# Side-chain replacements in a nanobody against a ladybird protein

The target was ejaculatory bulb-specific protein 3-like from Coccinellini, possibly one domain of it: MKLLLLFVFAAAATTVYCDLKDVDKTLAKIDFEAVRASGRLLENMFNCLIDGVRCTPDAKELRKFLPEILETCCAECTEKLYGETKRMVDFLHKYKPEYGKRALDKFDPDGTLVGKCDAAFQAKGINLSGFRM

The binder began as this nanobody: QVQLVETGGGLVQPGGSLRLSCAASGFTFSKRGMGWARQVPGKGLEWVSYINFLGNTKYQDSVKGRFTISRDNAKSTVYLQMNSLKPEDTAVYYCATRGYDRELGKVAYSWGQGTQVTVSS

In the starting model, the binder's CDR loops gathered around the target's helical stretch from Pro67 to Thr72, reaching toward target Val16 and Tyr17 as well as Phe107 to Lys116. The framework lay against the target's hydrophobic N-terminal segment. Residues are numbered sequentially along each chain, without an antibody numbering scheme.

All structures and binding outcomes here were computed rather than measured. Each mutant was compared with the parent sequence, meaning the best design up to that point.

## G33A

In silico, the G33A mutant's affinity was on par with the parent sequence, which was retained. Binder Gly33, in CDR1, hydrogen-bonded to target Glu71 through its backbone, and alanine preserved that bond. There appeared to be room for a methyl group, but little to gain from it.

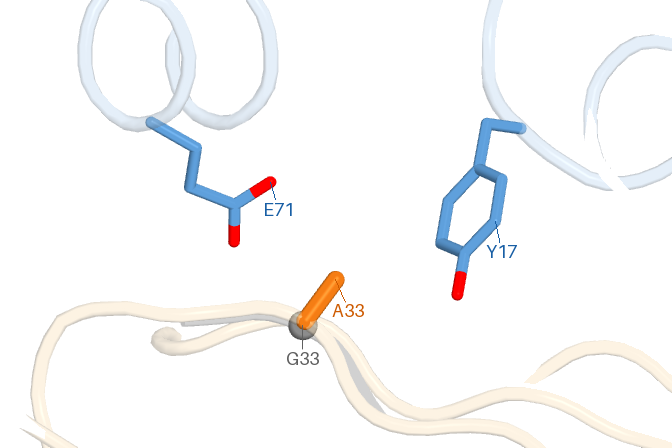
G33A near target Tyr17 and Glu71, with the old residue gray, the new one orange and target residues blue. Throughout, dashed lines are the polar contacts of just the one model drawn; the discussion ignores those that don't recur across predictions.

## G33N + Y100R

With G33N + Y100R included, the binder was predicted to underperform the parent sequence severely. In CDR3, Tyr100 had shared a backbone hydrogen bond with target Glu71 and rested against Thr72, Cys73, Ala75 and Lys116. The mutant could not be placed reliably. Crowding at binder position 33 or a new positive charge near target Lys116 may have been responsible.

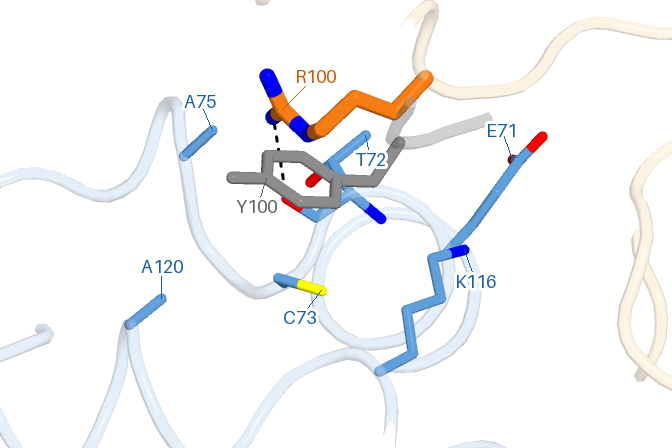
Y100R with target Glu71, Thr72, Cys73, Ala75 and Lys116.

## G99E + V107K

When the binder took on G99E + V107K, its modelled engagement was greatly impaired. In CDR3, Gly99 had grazed target Glu71, while Val107 lay against target Thr72 and Glu76. No dependable binding mode emerged. Lysine might have suited this acidic surface, but glutamate could have been repelled, and both added bulk.

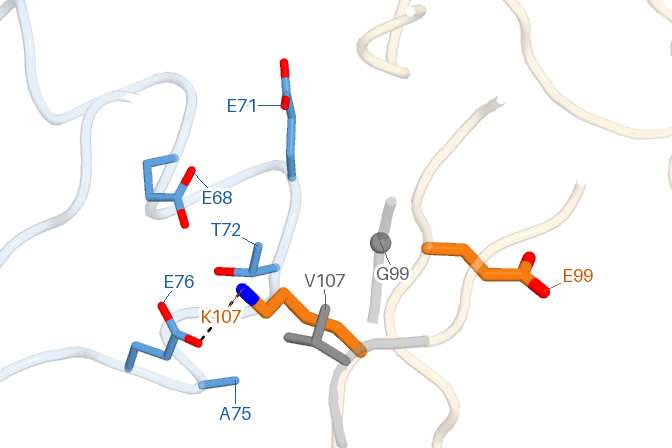
G99E + V107K with target Glu68, Glu71, Thr72 and Glu76.

## R98L

The R98L mutant's computed affinity declined sharply relative to the parent sequence. Arg98, in CDR3, had formed salt bridges with target Glu68 and Glu76 while leaning on Tyr17. Leucine could compensate neither acid, which plausibly explained why the model no longer settled on a convincing complex.

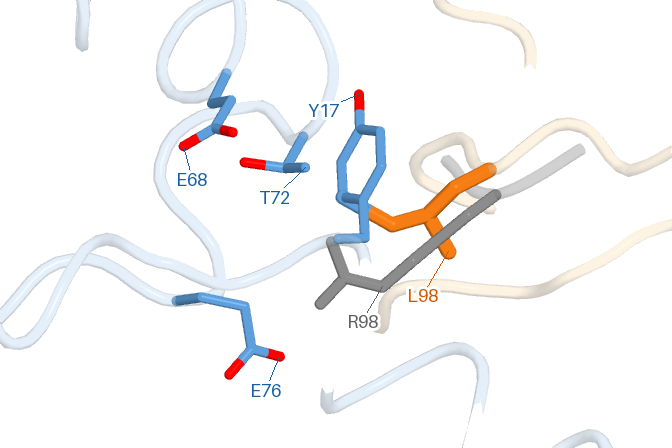
R98L with target Tyr17, Glu68, Thr72 and Glu76.

## L54S

A binder carrying L54S was expected to fall far short of the parent sequence. Leu54, in CDR2, had nestled against target Pro67 and Phe107, and without it the binder's placement became uncertain. Serine was probably too small and polar to cover this hydrophobic patch.

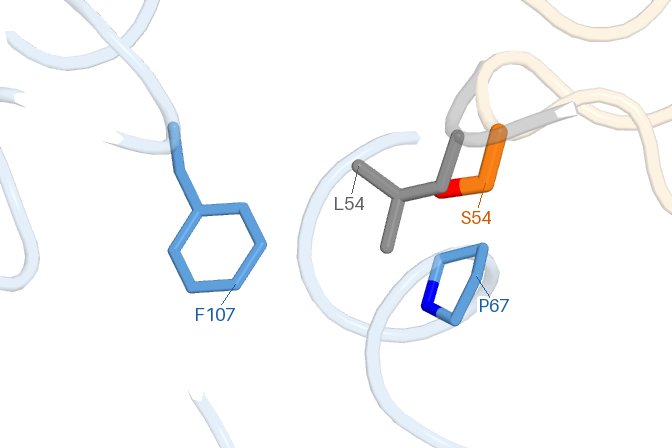
L54S beside target Pro67 and Phe107.

## K31Y + F53N

Introducing K31Y + F53N severely impaired predicted engagement. Lys31, in CDR1, had formed salt bridges with target Asp108 and Asp110, and Phe53, in CDR2, had covered target Pro67, Leu70 and Glu71. The mutant had no reliable orientation. Because a charge and a hydrophobic ring were replaced together, their effects could not be separated.

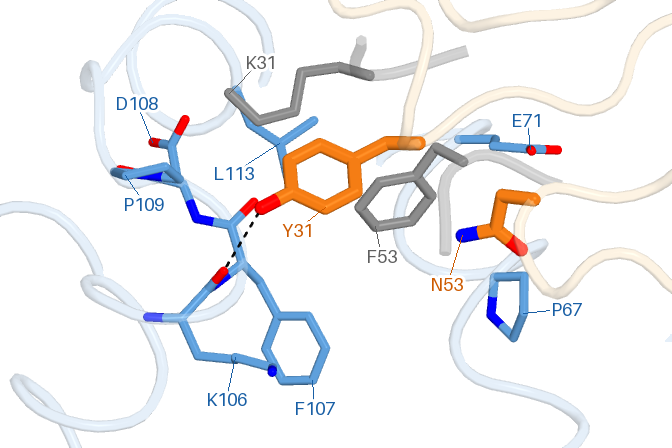
K31Y + F53N with target Pro67, Glu71, Asp108 and Leu113.

## R98L + Y109F

In silico, affinity with R98L + Y109F dropped far below that of the parent sequence. Tyr109, in CDR3, had touched target Ala10 and Ala13. Removing its hydroxyl did not restore a credible complex, and R98L alone had already been enough to produce a large loss.

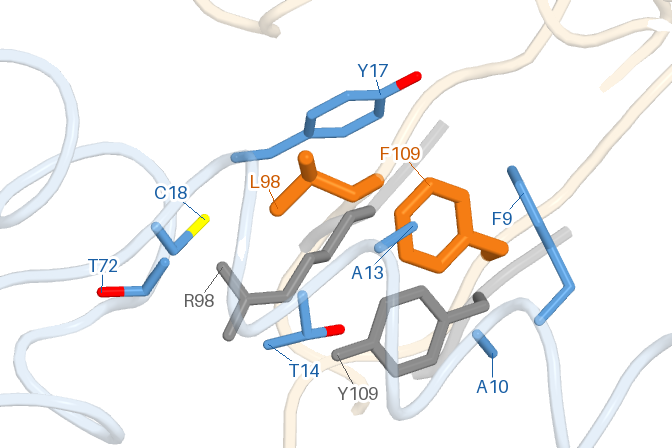
R98L + Y109F with target Ala10, Ala13, Tyr17 and Thr72.

## K58R + R102Y

With K58R + R102Y, the binder was predicted to underperform the parent sequence. In CDR2, Arg58 traded lysine's hydrogen bond to the target Val16 backbone for contact with Tyr17 and a salt bridge to Glu68. Position 102, in CDR3, stayed at the interface's edge. Binder Phe53 lost its backbone hydrogen bond to target Glu71, so the losses may have outweighed the new salt bridge.

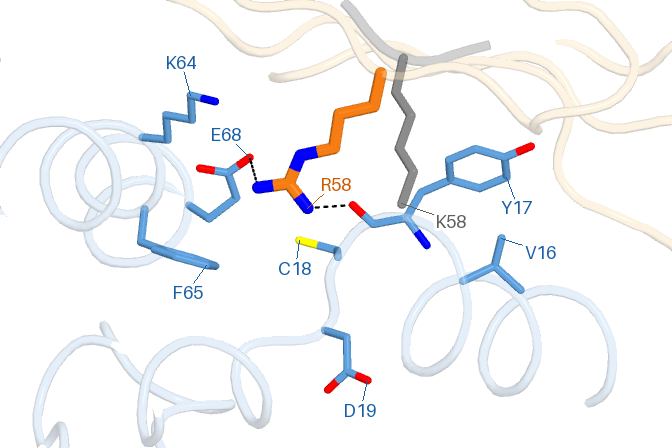
K58R with target Val16, Tyr17 and Glu68.

## Y109I

When the binder took on Y109I, its modelled engagement was enhanced, and this mutant became the parent sequence. Isoleucine gave up the tyrosine's contacts with target Ala10 and Ala13 and found no consistent partner. Framework Trp47 exchanged target Ala12 for Phe9 and Tyr17, while some other framework contacts with the target's N-terminal segment lapsed. These changes did not clearly explain the gain.

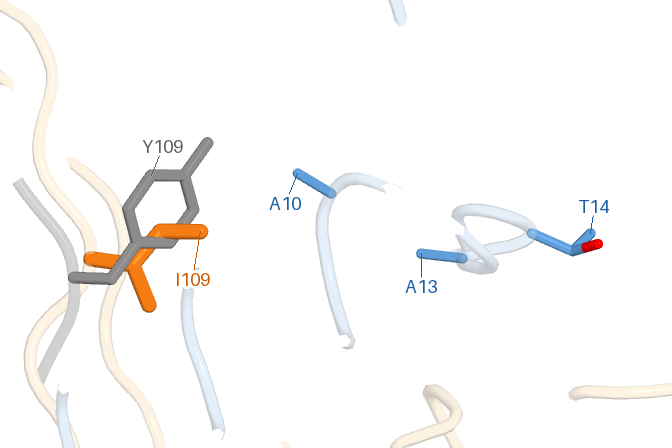
Y109I with target Ala10, Ala13 and Thr14.

## R98N + Y100E

The computed affinity of R98N + Y100E declined steeply relative to the new parent sequence. No trustworthy arrangement was found. Asparagine removed the charge that had paired with target Glu68 and Glu76, and glutamate replaced an aromatic ring near target Glu71. CDR3 had probably become too negative for this surface.

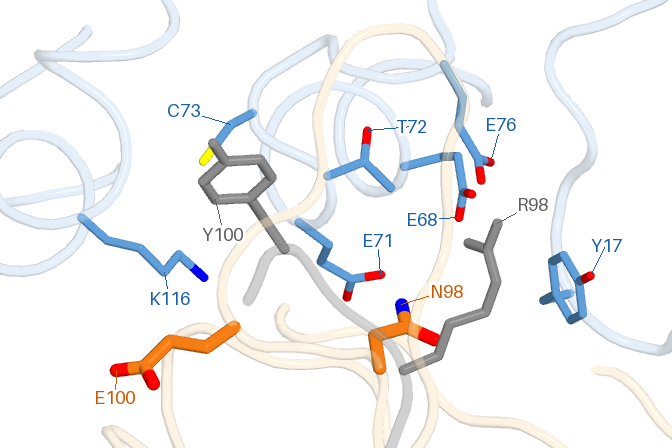
R98N + Y100E laid onto the earlier design's pose, with target Glu68, Glu71 and Glu76.

## R32K + G33D

A binder including R32K + G33D was expected to trail the parent sequence by a wide margin. Arg32, in CDR1, had only brushed target Glu71 and Lys116, and lysine conserved its charge. The mutant's position was unresolved. Aspartate beside target Glu71 was the likelier cause, although neither replacement was tested alone.

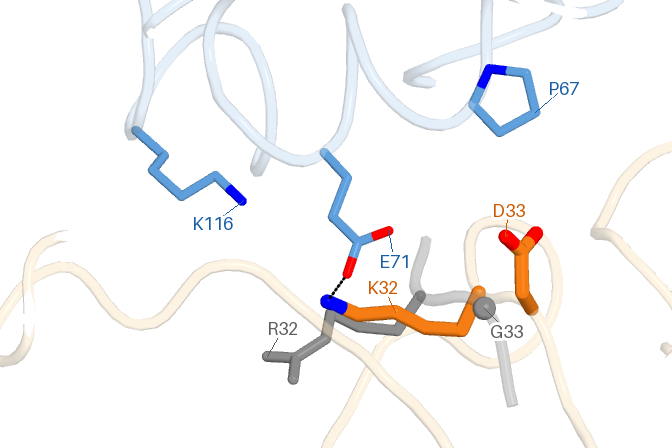
R32K + G33D with target Pro67, Glu71 and Lys116.

## R98Y

Adopting R98Y greatly impaired predicted engagement. Tyrosine kept contact with target Tyr17 and also reached Thr72, but the salt bridges to Glu68 and Glu76 vanished. Together with R98L, this suggested that packing could not substitute for positive charge here.

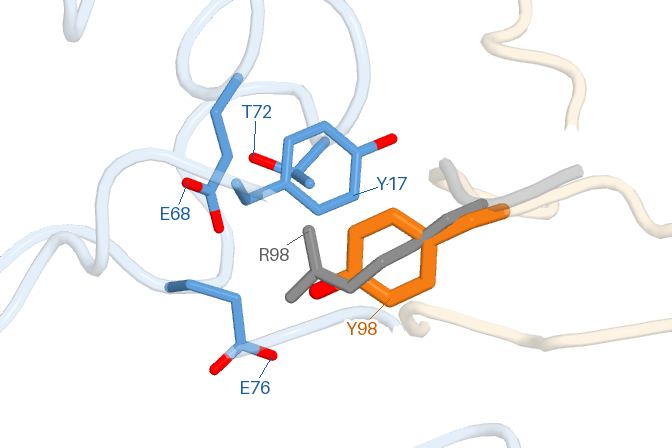
R98Y with target Tyr17, Glu68, Thr72 and Glu76.

## N56W + K58R

In silico, the N56W + K58R mutant's affinity improved over the parent sequence, and both CDR2 replacements were carried forward. Asn56 had scarcely reached target Pro67, whereas tryptophan lay against both Pro67 and Arg63. Binder Arg58 extended lysine's contact with target Val16 to Tyr17 and Cys18, and binder Phe53 gained target Leu113.

The larger side chains probably buried more surface. K58R had also appeared in a poorer mutant, however, and neither replacement could be credited alone.

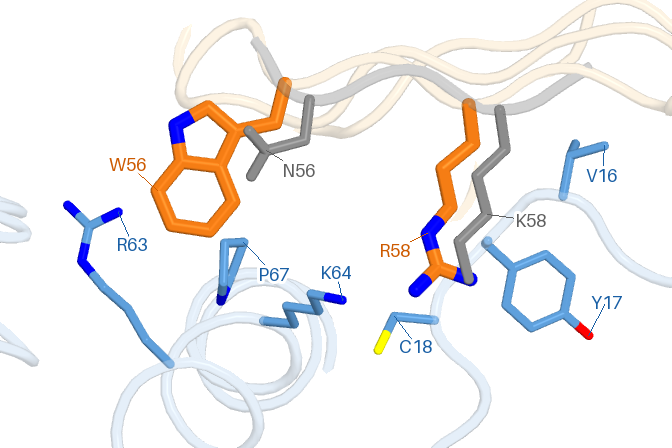
N56W + K58R with target Val16, Tyr17, Cys18, Arg63 and Pro67.

## F53D + R58K

With F53D + R58K included, the binder was predicted to perform far below the parent sequence. Asp53 kept only target Pro67 among the ring's former partners, and Lys58 retreated to target Val16. The binder shifted, and its Lys31 lost contacts with target Asp108, Thr112 and Leu113. Placing an acid on a largely hydrophobic patch beside target Glu71 may have driven the movement.

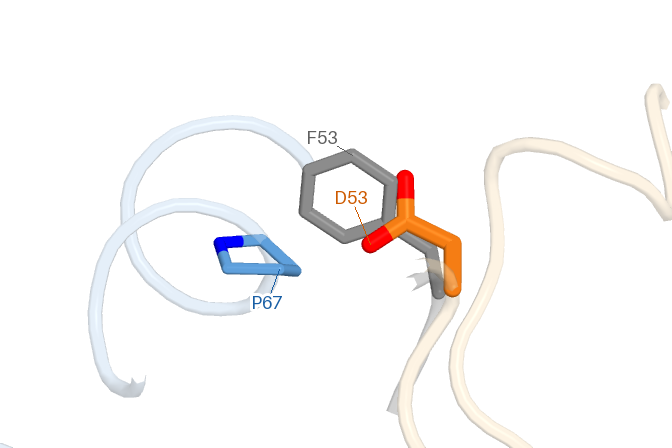
F53D beside target Pro67, with the old binder laid onto the new pose.

## S30T + K31N

When the binder took on S30T + K31N, its modelled engagement was enhanced, and both CDR1 replacements entered the parent sequence. Thr30 lightly touched target Asp110 and Thr112, where serine had made no lasting contact. Asn31 surrendered the salt bridges to target Asp108 and Asp110 but kept contact with Thr112 and Leu113, adding hydrogen bonds to the Thr112 backbone and to Lys116.

A short, neutral amide may have suited this polar edge better than a flexible lysine, though its contribution was not isolated.

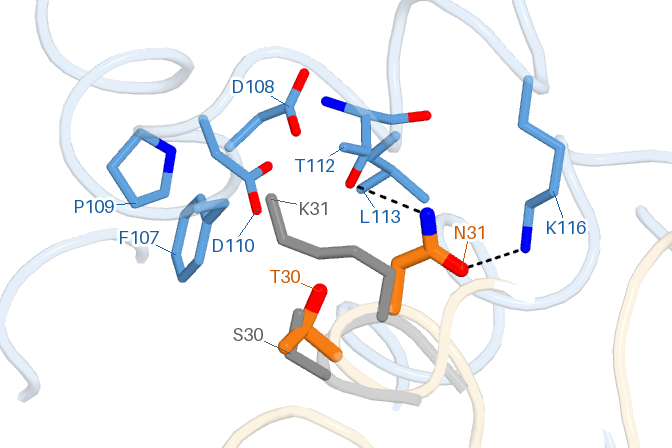
S30T + K31N with target Asp108, Asp110, Thr112, Leu113 and Lys116.

## Y50F + L54E

Computed affinity with Y50F + L54E declined sharply relative to the parent sequence. In CDR2, Phe50 still met target Val16 and Tyr17 but lacked the hydroxyl for bonding to Glu71. Binder Glu54 kept target Phe107 and lost Pro67, while binder Asn31 shed some hydrogen bonds. Both the missing hydroxyl and the charge on a hydrophobic patch could have contributed.

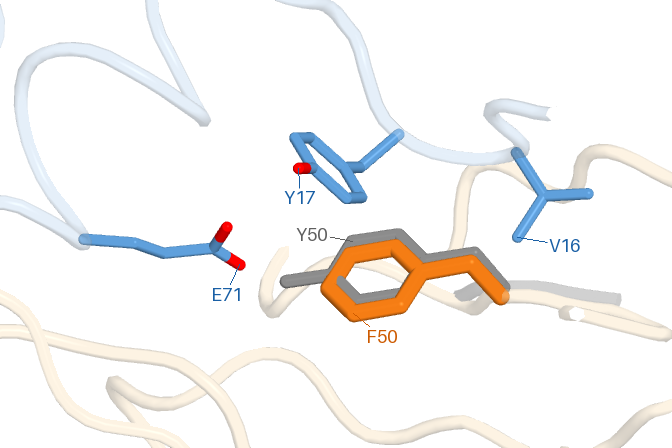
Y50F with target Val16, Tyr17 and Glu71.

## G33D + F53I

A binder bearing G33D + F53I was expected to underperform the parent sequence greatly. Asp33 sat close to the like charges of target Glu68 and Glu71, and binder Tyr50 lost its hydrogen bond to the latter. Binder Ile53 no longer reached target Pro67, Leu70 or Leu113. Repulsion and reduced packing probably acted together.

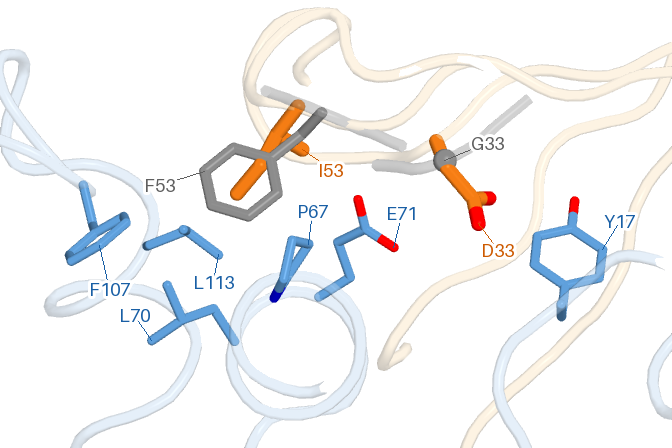
G33D + F53I with target Tyr17, Pro67, Leu70, Glu71 and Leu113.

## Y50S + F53I

Introducing Y50S + F53I impaired predicted engagement. Binder Ser50 only skimmed target Val16, losing the tyrosine's contact with Tyr17 and its hydrogen bond to Glu71. Binder Ile53 held target Leu70 and Glu71 but missed Pro67 and Leu113. The smaller side chains apparently could not fill the space left by the rings.

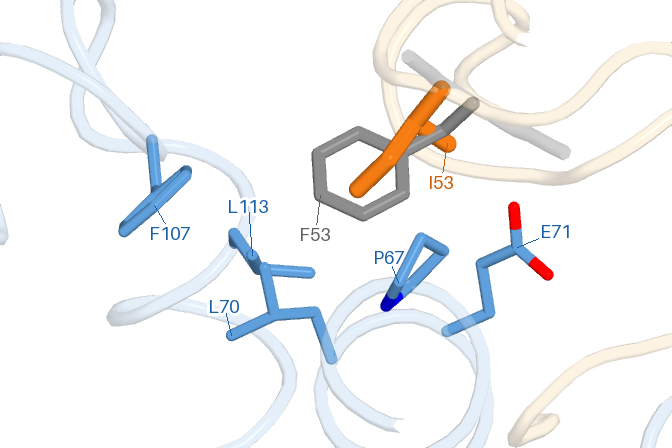
F53I with target Pro67, Leu70, Glu71 and Leu113.

## The resulting design and the target's preferences

The best design combined S30T + K31N + N56W + K58R + Y109I and was predicted to bind far better than the starting nanobody.

Its sequence was: QVQLVETGGGLVQPGGSLRLSCAASGFTFTNRGMGWARQVPGKGLEWVSYINFLGWTRYQDSVKGRFTISRDNAKSTVYLQMNSLKPEDTAVYYCATRGYDRELGKVAISWGQGTQVTVSS

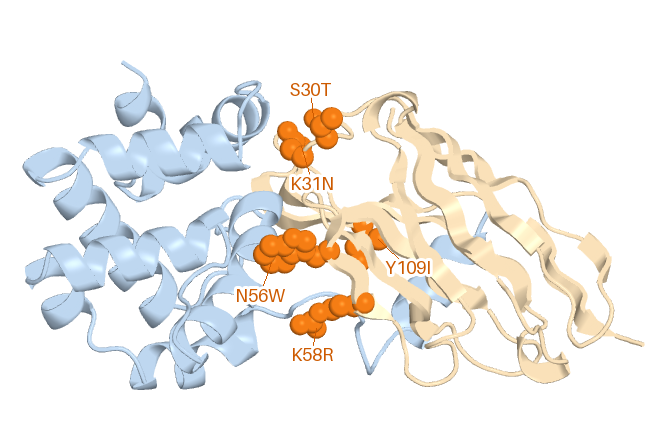
The final complex, with the target pale blue, the binder pale orange and side chains differing from the start as orange spheres.

The predictions favored a binder organized around target Glu71, which received hydrogen bonds from binder Tyr50 and the backbones of Gly33, Phe53 and Tyr100. Single replacements gave the clearest lessons: binder position 98 favored positively charged arginine for target Glu68 and Glu76, and position 54 favored hydrophobic leucine for target Pro67 and Phe107. Position 33 accepted glycine or alanine, while position 109 did better with isoleucine than tyrosine for unclear reasons.

Paired replacements supported, less directly, aromatic rings at binder positions 50, 53 and 100, broad coverage from Trp56 with Arg58, and small polar side chains in Thr30 with Asn31. The predictions argued against removing the charge at 98, shrinking the central hydrophobic side chains, or introducing acids near the target's glutamate-rich helix. Every mutant with aspartate or glutamate at binder position 33, 53, 54, 99 or 100 fared far worse, although each also carried a second replacement.